Engineer: A phenylalanine on a helix is the landmark of this site on phosphopantetheine adenylyltransferase from Boudabousia liubingyangii.

The target is: MRLIYPGSFDPFTRGHLDLIQRALAFGLPLTVVVGHNPEKRYWFTPEERVELIRQSVAGAGLDGADRLTVEVHEGLLVSKYAQPGNVLIKGLRGARDLEDEAVQARFNREVGNLETLFLPSQASFSHISSSIVKQLAQLEVPLAPYVTKEVEAALTQKLAERKEHHD

The starting minibinder is: MTIKEEYDEFIKKNFKFELTEEEKDIFMEFLWADFYDSDDGEYKRDKKKEKILMNILDRFLKQ

Analyst: Every structure and every shift in binding here is computed, not measured. Each mutant is compared with the parent, the best design so far.

Engineer: Is F10H+F35Y+E42K beneficial? Binder F10, in helix 1, rests on target L76, V78 and V111. In the binder's loop, F35 meets target P6, S8, G35 and L77, while E42 grazes target S131.

Analyst: No, it is predicted to be detrimental. The pose shifts, H10 and Y35 only brush the target, and K42 has no stable contact. Lost hydrophobic packing may be responsible, but no single change can be blamed.

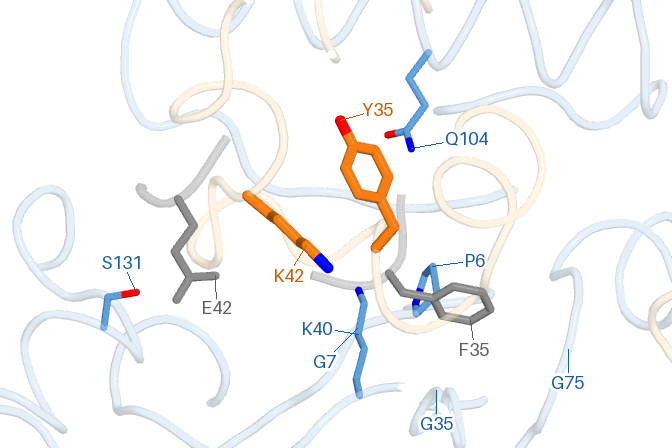
F35Y and E42K near target P6, G35, Q104 and S131, with old side chains gray, new ones orange and target residues blue. In every panel, a dashed line is a polar contact in that particular model; some don't hold up in repeat predictions, and the text doesn't count them.

Engineer: Does D34G make a better binder? This loop aspartate forms a salt bridge with target K90 and hydrogen-bonds to N108.

Analyst: No, mutant and parent are modelled as on par. The glycine backbone and binder S38 both bond to target K90, which may compensate.

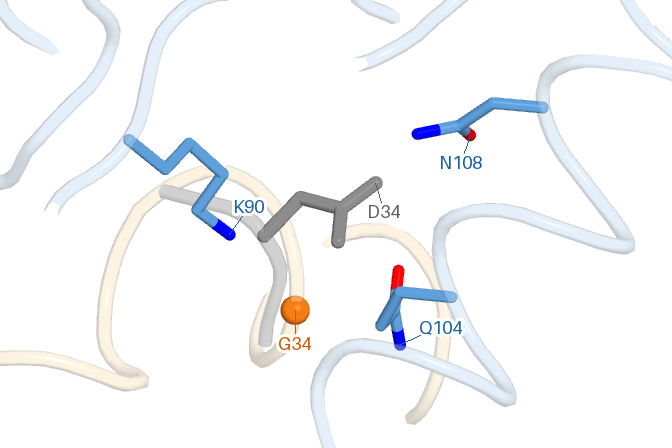
D34G near target K90, Q104 and N108.

Engineer: Determine whether binding rises after E6D. Binder E6 lies against target L76, hydrogen-bonding to its backbone and to S79.

Analyst: No, predicted binding stays flat. Aspartate keeps both hydrogen bonds, so the shorter acid apparently suffices.

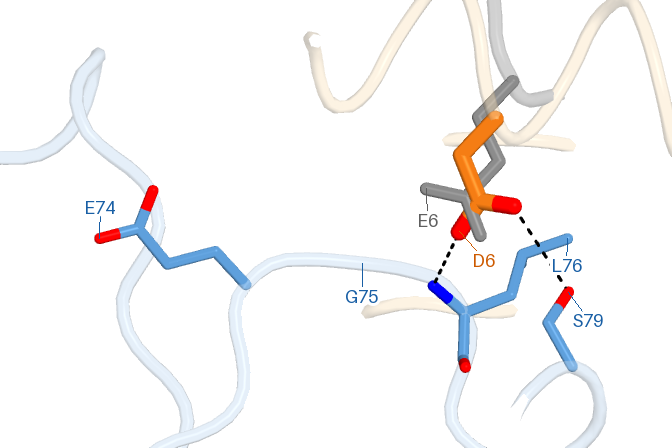
E6D near target L76 and S79.

Engineer: Can E6S+R45W+L57F be regarded as beneficial? Binder E6 has those same contacts, loop residue R45 skims target D100, and L57 in helix 3 touches target R106, F107 and E110.

Analyst: No, the computed effect is detrimental. S6 loses the hydrogen bonds, W45 finds no lasting partner, and F57 sits on target V103 and F107. Serine may be too short, though its effect isn't isolated.

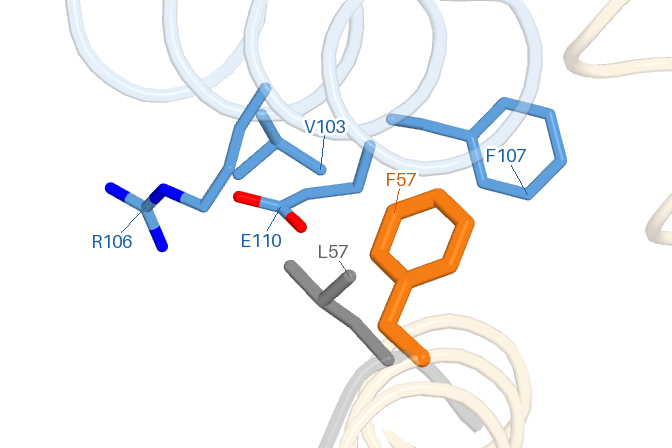
L57F near target V103, R106, F107 and E110.

Engineer: Is F35L+Y36E+M54D a better binder? Binder F35 meets target P6, S8, G35 and L77; its neighbor Y36 brushes target G7, S8 and K40; M54 in helix 3 touches target V103.

Analyst: No, they are predicted to be level. L35 keeps most contacts, E36 forms a salt bridge with target K40, and D54 loses contact. Gains and losses may cancel.

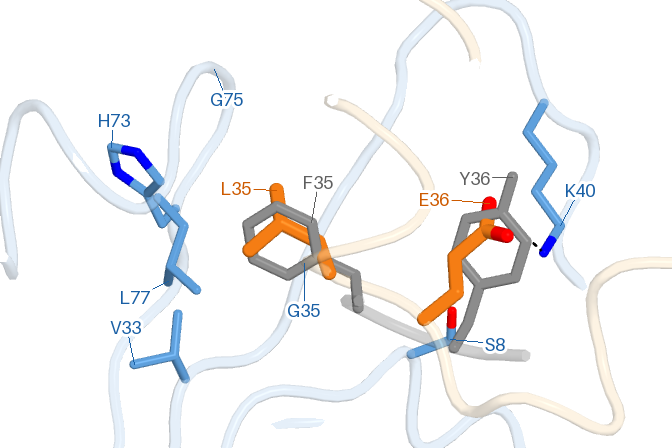
F35L and Y36E near target S8, K40, H73 and L77.

Engineer: Does binding rise after Y43F? This loop tyrosine only grazes target D100.

Analyst: Yes, predicted binding rises, and this becomes the parent. F43 has no stable target contact, and hydrogen bonds to target L76 and R93 disappear elsewhere, so the contacts don't explain the gain.

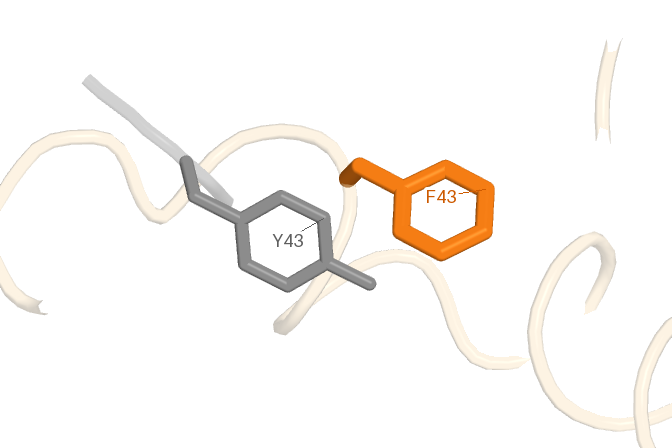
Y43F, with the old binder laid onto the new pose.

Engineer: Is E6L beneficial? In this parent, binder E6 only brushes target E74, L76 and S79.

Analyst: No, it is modelled as detrimental. Leucine makes no lasting contact. With aspartate tolerated earlier, this position may prefer an acid that can accept hydrogen bonds.

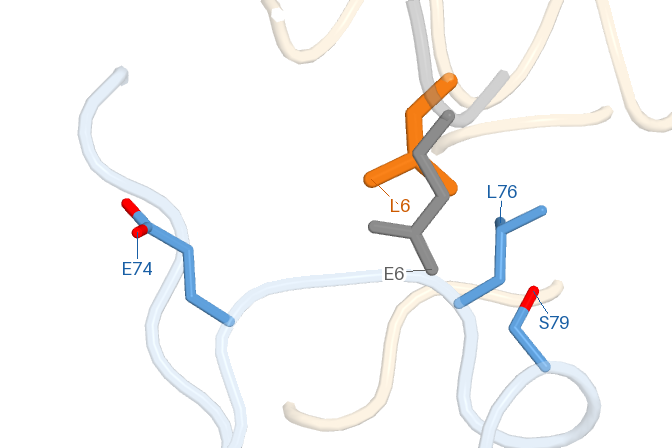
E6L near target E74, L76 and S79.

Engineer: Is the D34L mutant a better binder? Binder D34 now just skims target G7.

Analyst: No, it is predicted to be poorer. L34 leans on target Q104 and bonds through its backbone to K90, but the pose shifts. Packing lost elsewhere on target V103, F107 and V111 may outweigh those gains.

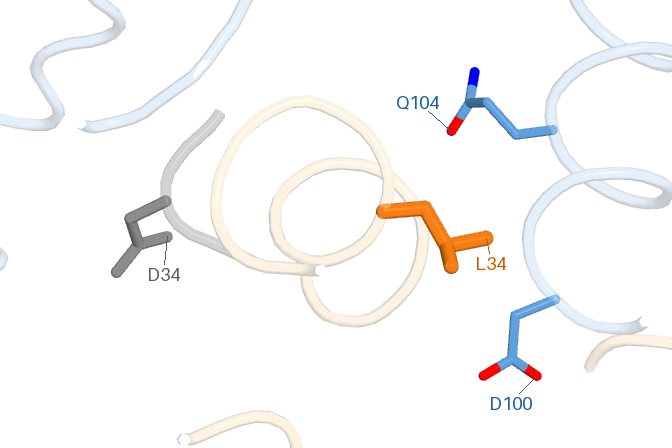
D34L near target D100 and Q104, with the old binder overlaid on the new pose.

Engineer: Determine whether binding rises after F10L. The binder's ring rests on target L76, V78 and V111.

Analyst: Yes, it rises in the prediction, and F10L is carried forward. L10 only grazes target V78 and F107, but the binder settles differently, bringing its I3, F15 and E29 against target L76, F107 and K40, respectively. The gain probably comes from that new pose.

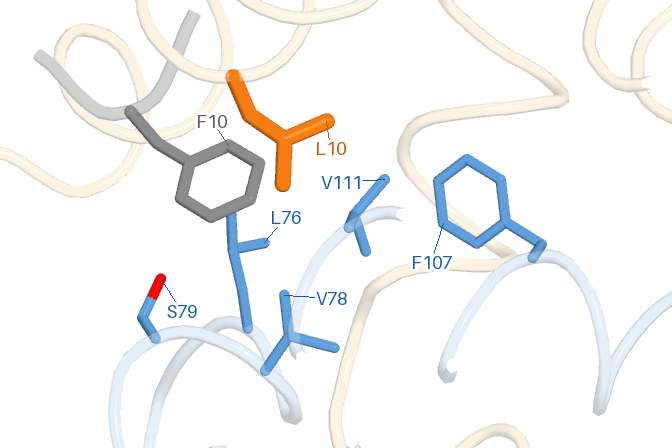
F10L near target L76, V78, F107 and V111.

Engineer: Can E9L+L31Y+E50F be considered beneficial? Binder E9 in helix 1 has no stable contact. L31 in helix 2 touches target F107 and pairs backbones with L77, while binder E50 in helix 3 sits near the like-charged target D100.

Analyst: No, it is predicted to be strongly detrimental. L9 stays free and F50 meets target D100. Y31 keeps the backbone pairing and spreads over target V78, F107, N108 and V111. The I3, F15 and E29 contacts just gained vanish, suggesting that added bulk disturbs the fit.

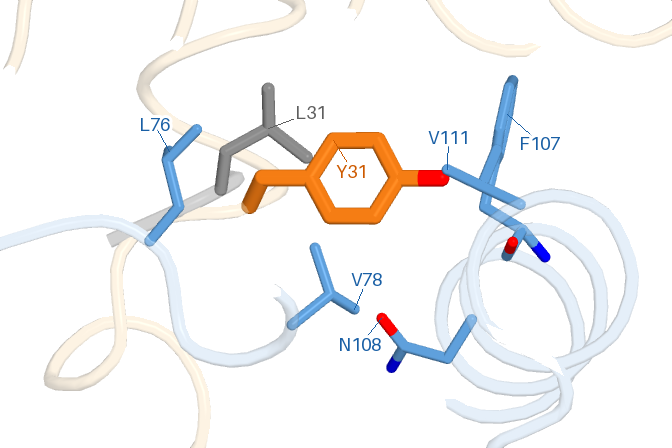
L31Y near target V78, F107, N108 and V111.

Engineer: Does D34G make a better binder from this parent? Binder D34 now lies against target S8 and G35, with a salt bridge to K40 and a hydrogen bond to Y42.

Analyst: No, the modelled binder is far poorer. Glycine offers only a backbone bond to target K90, and the pose shifts. A formerly neutral change is now costly, probably because the aspartate anchors the new pose.

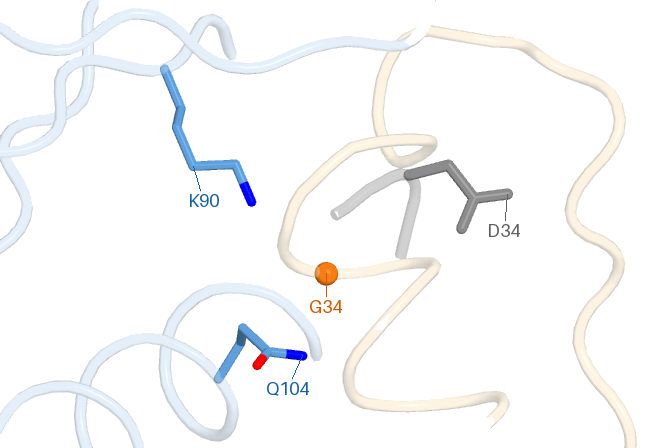
D34G near target K90 and Q104, with the old binder overlaid on the new pose.

Engineer: Does binding rise after L31Y alone? Binder L31 contacts target L77 and F107.

Analyst: No, predicted binding falls sharply. Tyrosine still touches target F107, but the backbone pairing goes, and binder I3 and M28 leave target L76. The ring seems too large here.

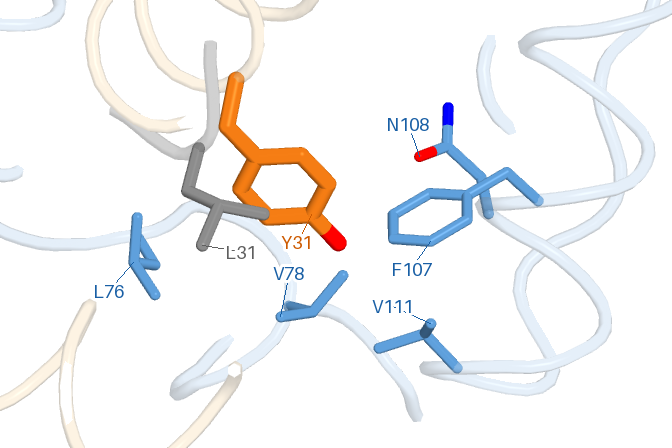
L31Y near target L76, V78 and F107.

Engineer: Is I3V+E50F+D58L beneficial? Binder I3 in helix 1 touches target G75 and L76. In helix 3, E50 is near target D100, and binder D58 has no stable partner.

Analyst: Yes, it is computed to be beneficial, and all three changes are kept. V3 retains target L76, F50 rests on target D100, and L58 reaches target V103. Relieving charge repulsion and adding hydrophobic contact plausibly help, though the credit can't be divided.

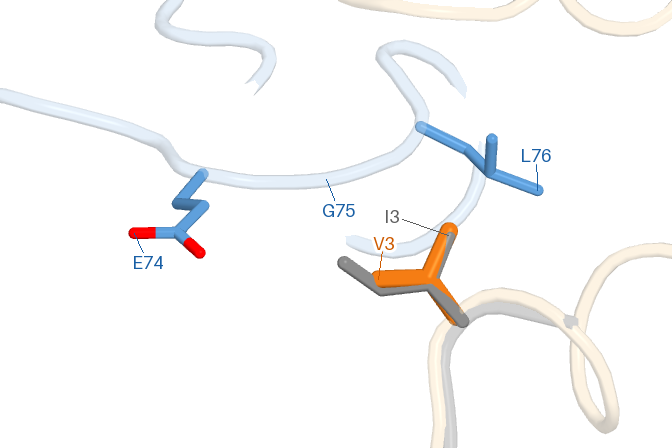
I3V near target E74, G75 and L76.

Engineer: Is Y36F a better binder? This loop tyrosine now sits among target P6, L77, L88 and K90.

Analyst: Yes, it is predicted to be better and becomes the parent. F36 keeps those neighbors and adds a backbone bond to target K90, while binder D37 pairs backbones with target P6. This largely nonpolar pocket probably suits a ring without a hydroxyl.

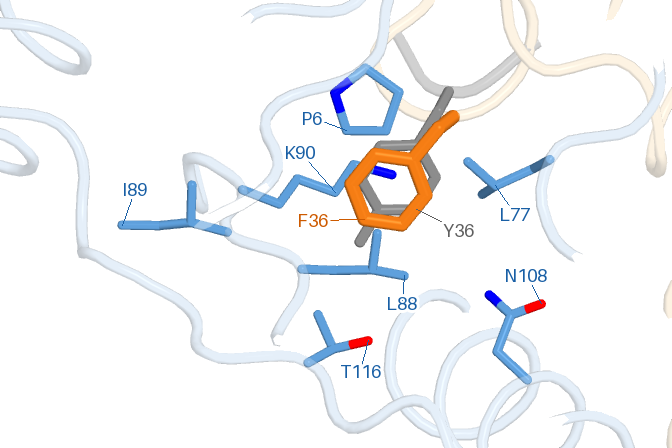
Y36F near target P6, L77, L88 and K90.

Engineer: Determine whether binding rises after L31Y in this parent, where the leucine still contacts target L77 and F107.

Analyst: No, computed binding falls steeply. Y31 keeps both contacts and adds target L76 and V78, while binder D40 loses its bond to target S131. Crowding remains plausible, but the contacts hardly explain so large a drop.

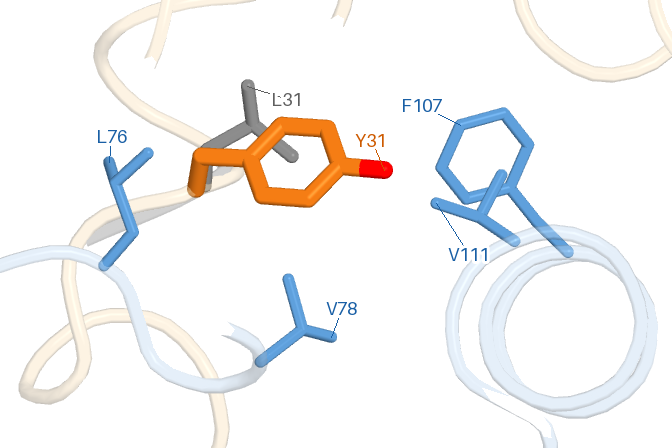
L31Y near target L76, V78, F107 and V111.

Engineer: Is D34G beneficial here? Binder D34 holds target G35, K40 and Y42, and now also pairs backbones with S8.

Analyst: No, it is expected to be highly detrimental. That network gives way to a backbone bond with target K90, and the pose moves again, supporting the idea of an aspartate anchor.

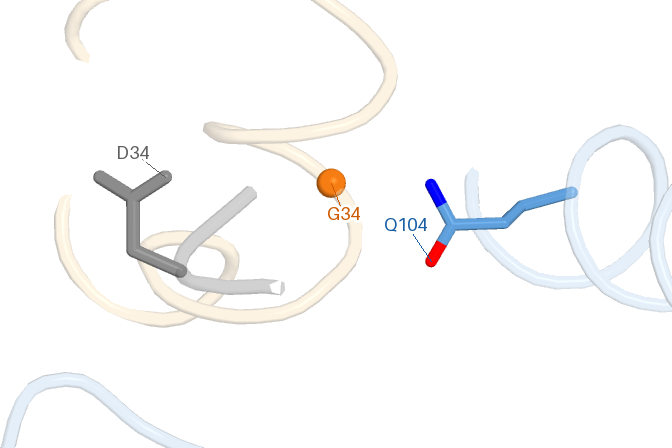
D34G near target Q104, with the old binder overlaid on the new pose.

Engineer: Does L31R make a better binder? The leucine lies against target F107 and pairs backbones with L77.

Analyst: No, it is predicted to be far poorer. Arginine merely brushes target L76, and binder A33 loses target G75 and L77. A long, charged side chain probably fits badly on this hydrophobic patch.

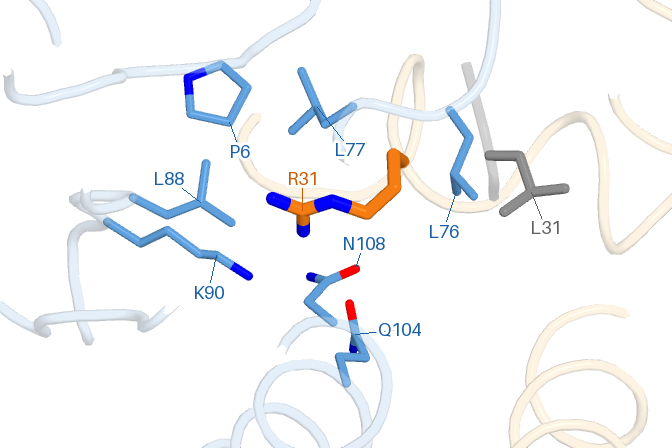
L31R near target L76, L77 and Q104, with the old binder overlaid on the new pose.

Engineer: Which design is best overall?

Analyst: The one carrying I3V+F10L+Y36F+Y43F+E50F+D58L. It is predicted to bind far better than the start, and its interface is modelled with confidence.

Its sequence is: MTVKEEYDELIKKNFKFELTEEEKDIFMEFLWADFFDSDDGEFKRDKKKFKILMNILLRFLKQ

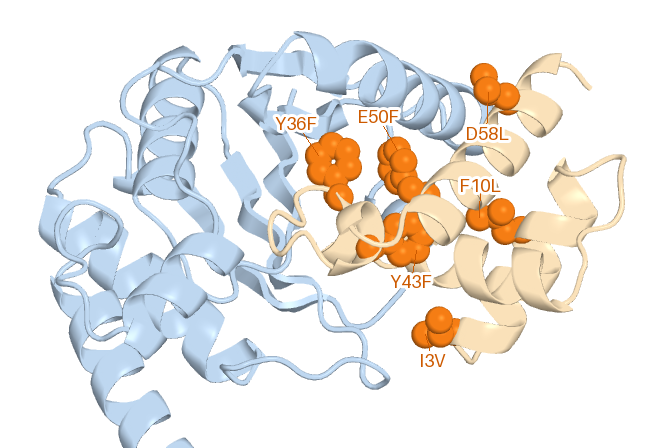
The whole final complex, with the target pale blue, the binder pale orange and side chains that differ from the start as orange spheres.

Engineer: What does this target want from a binder?

Analyst: The predictions favor hydrophobic cover for the helix bearing target F107, the landmark phenylalanine. Binder F15, F27, F30, L31, L57 and F60 surround it, and M54 and L58 cover target V103. Binder V3 and M28 similarly cover target L76.

In the binder's loop, they favor aspartate at 34, facing target K40 and Y42, and phenylalanine at 36, in the pocket by target P6 and L88. Backbone hydrogen bonds from binder positions 31, 33, 34 and 37 appear to hold this stretch in place. Leucine at 10 and phenylalanine at 43 are also preferred, for less direct reasons.

They disfavor tyrosine or arginine at binder position 31, leucine at 6 or 34, and glycine at 34 once the aspartate engages target K40. Extra contacts at one position do not ensure better predicted binding, and a change tolerated in one pose can be costly in another.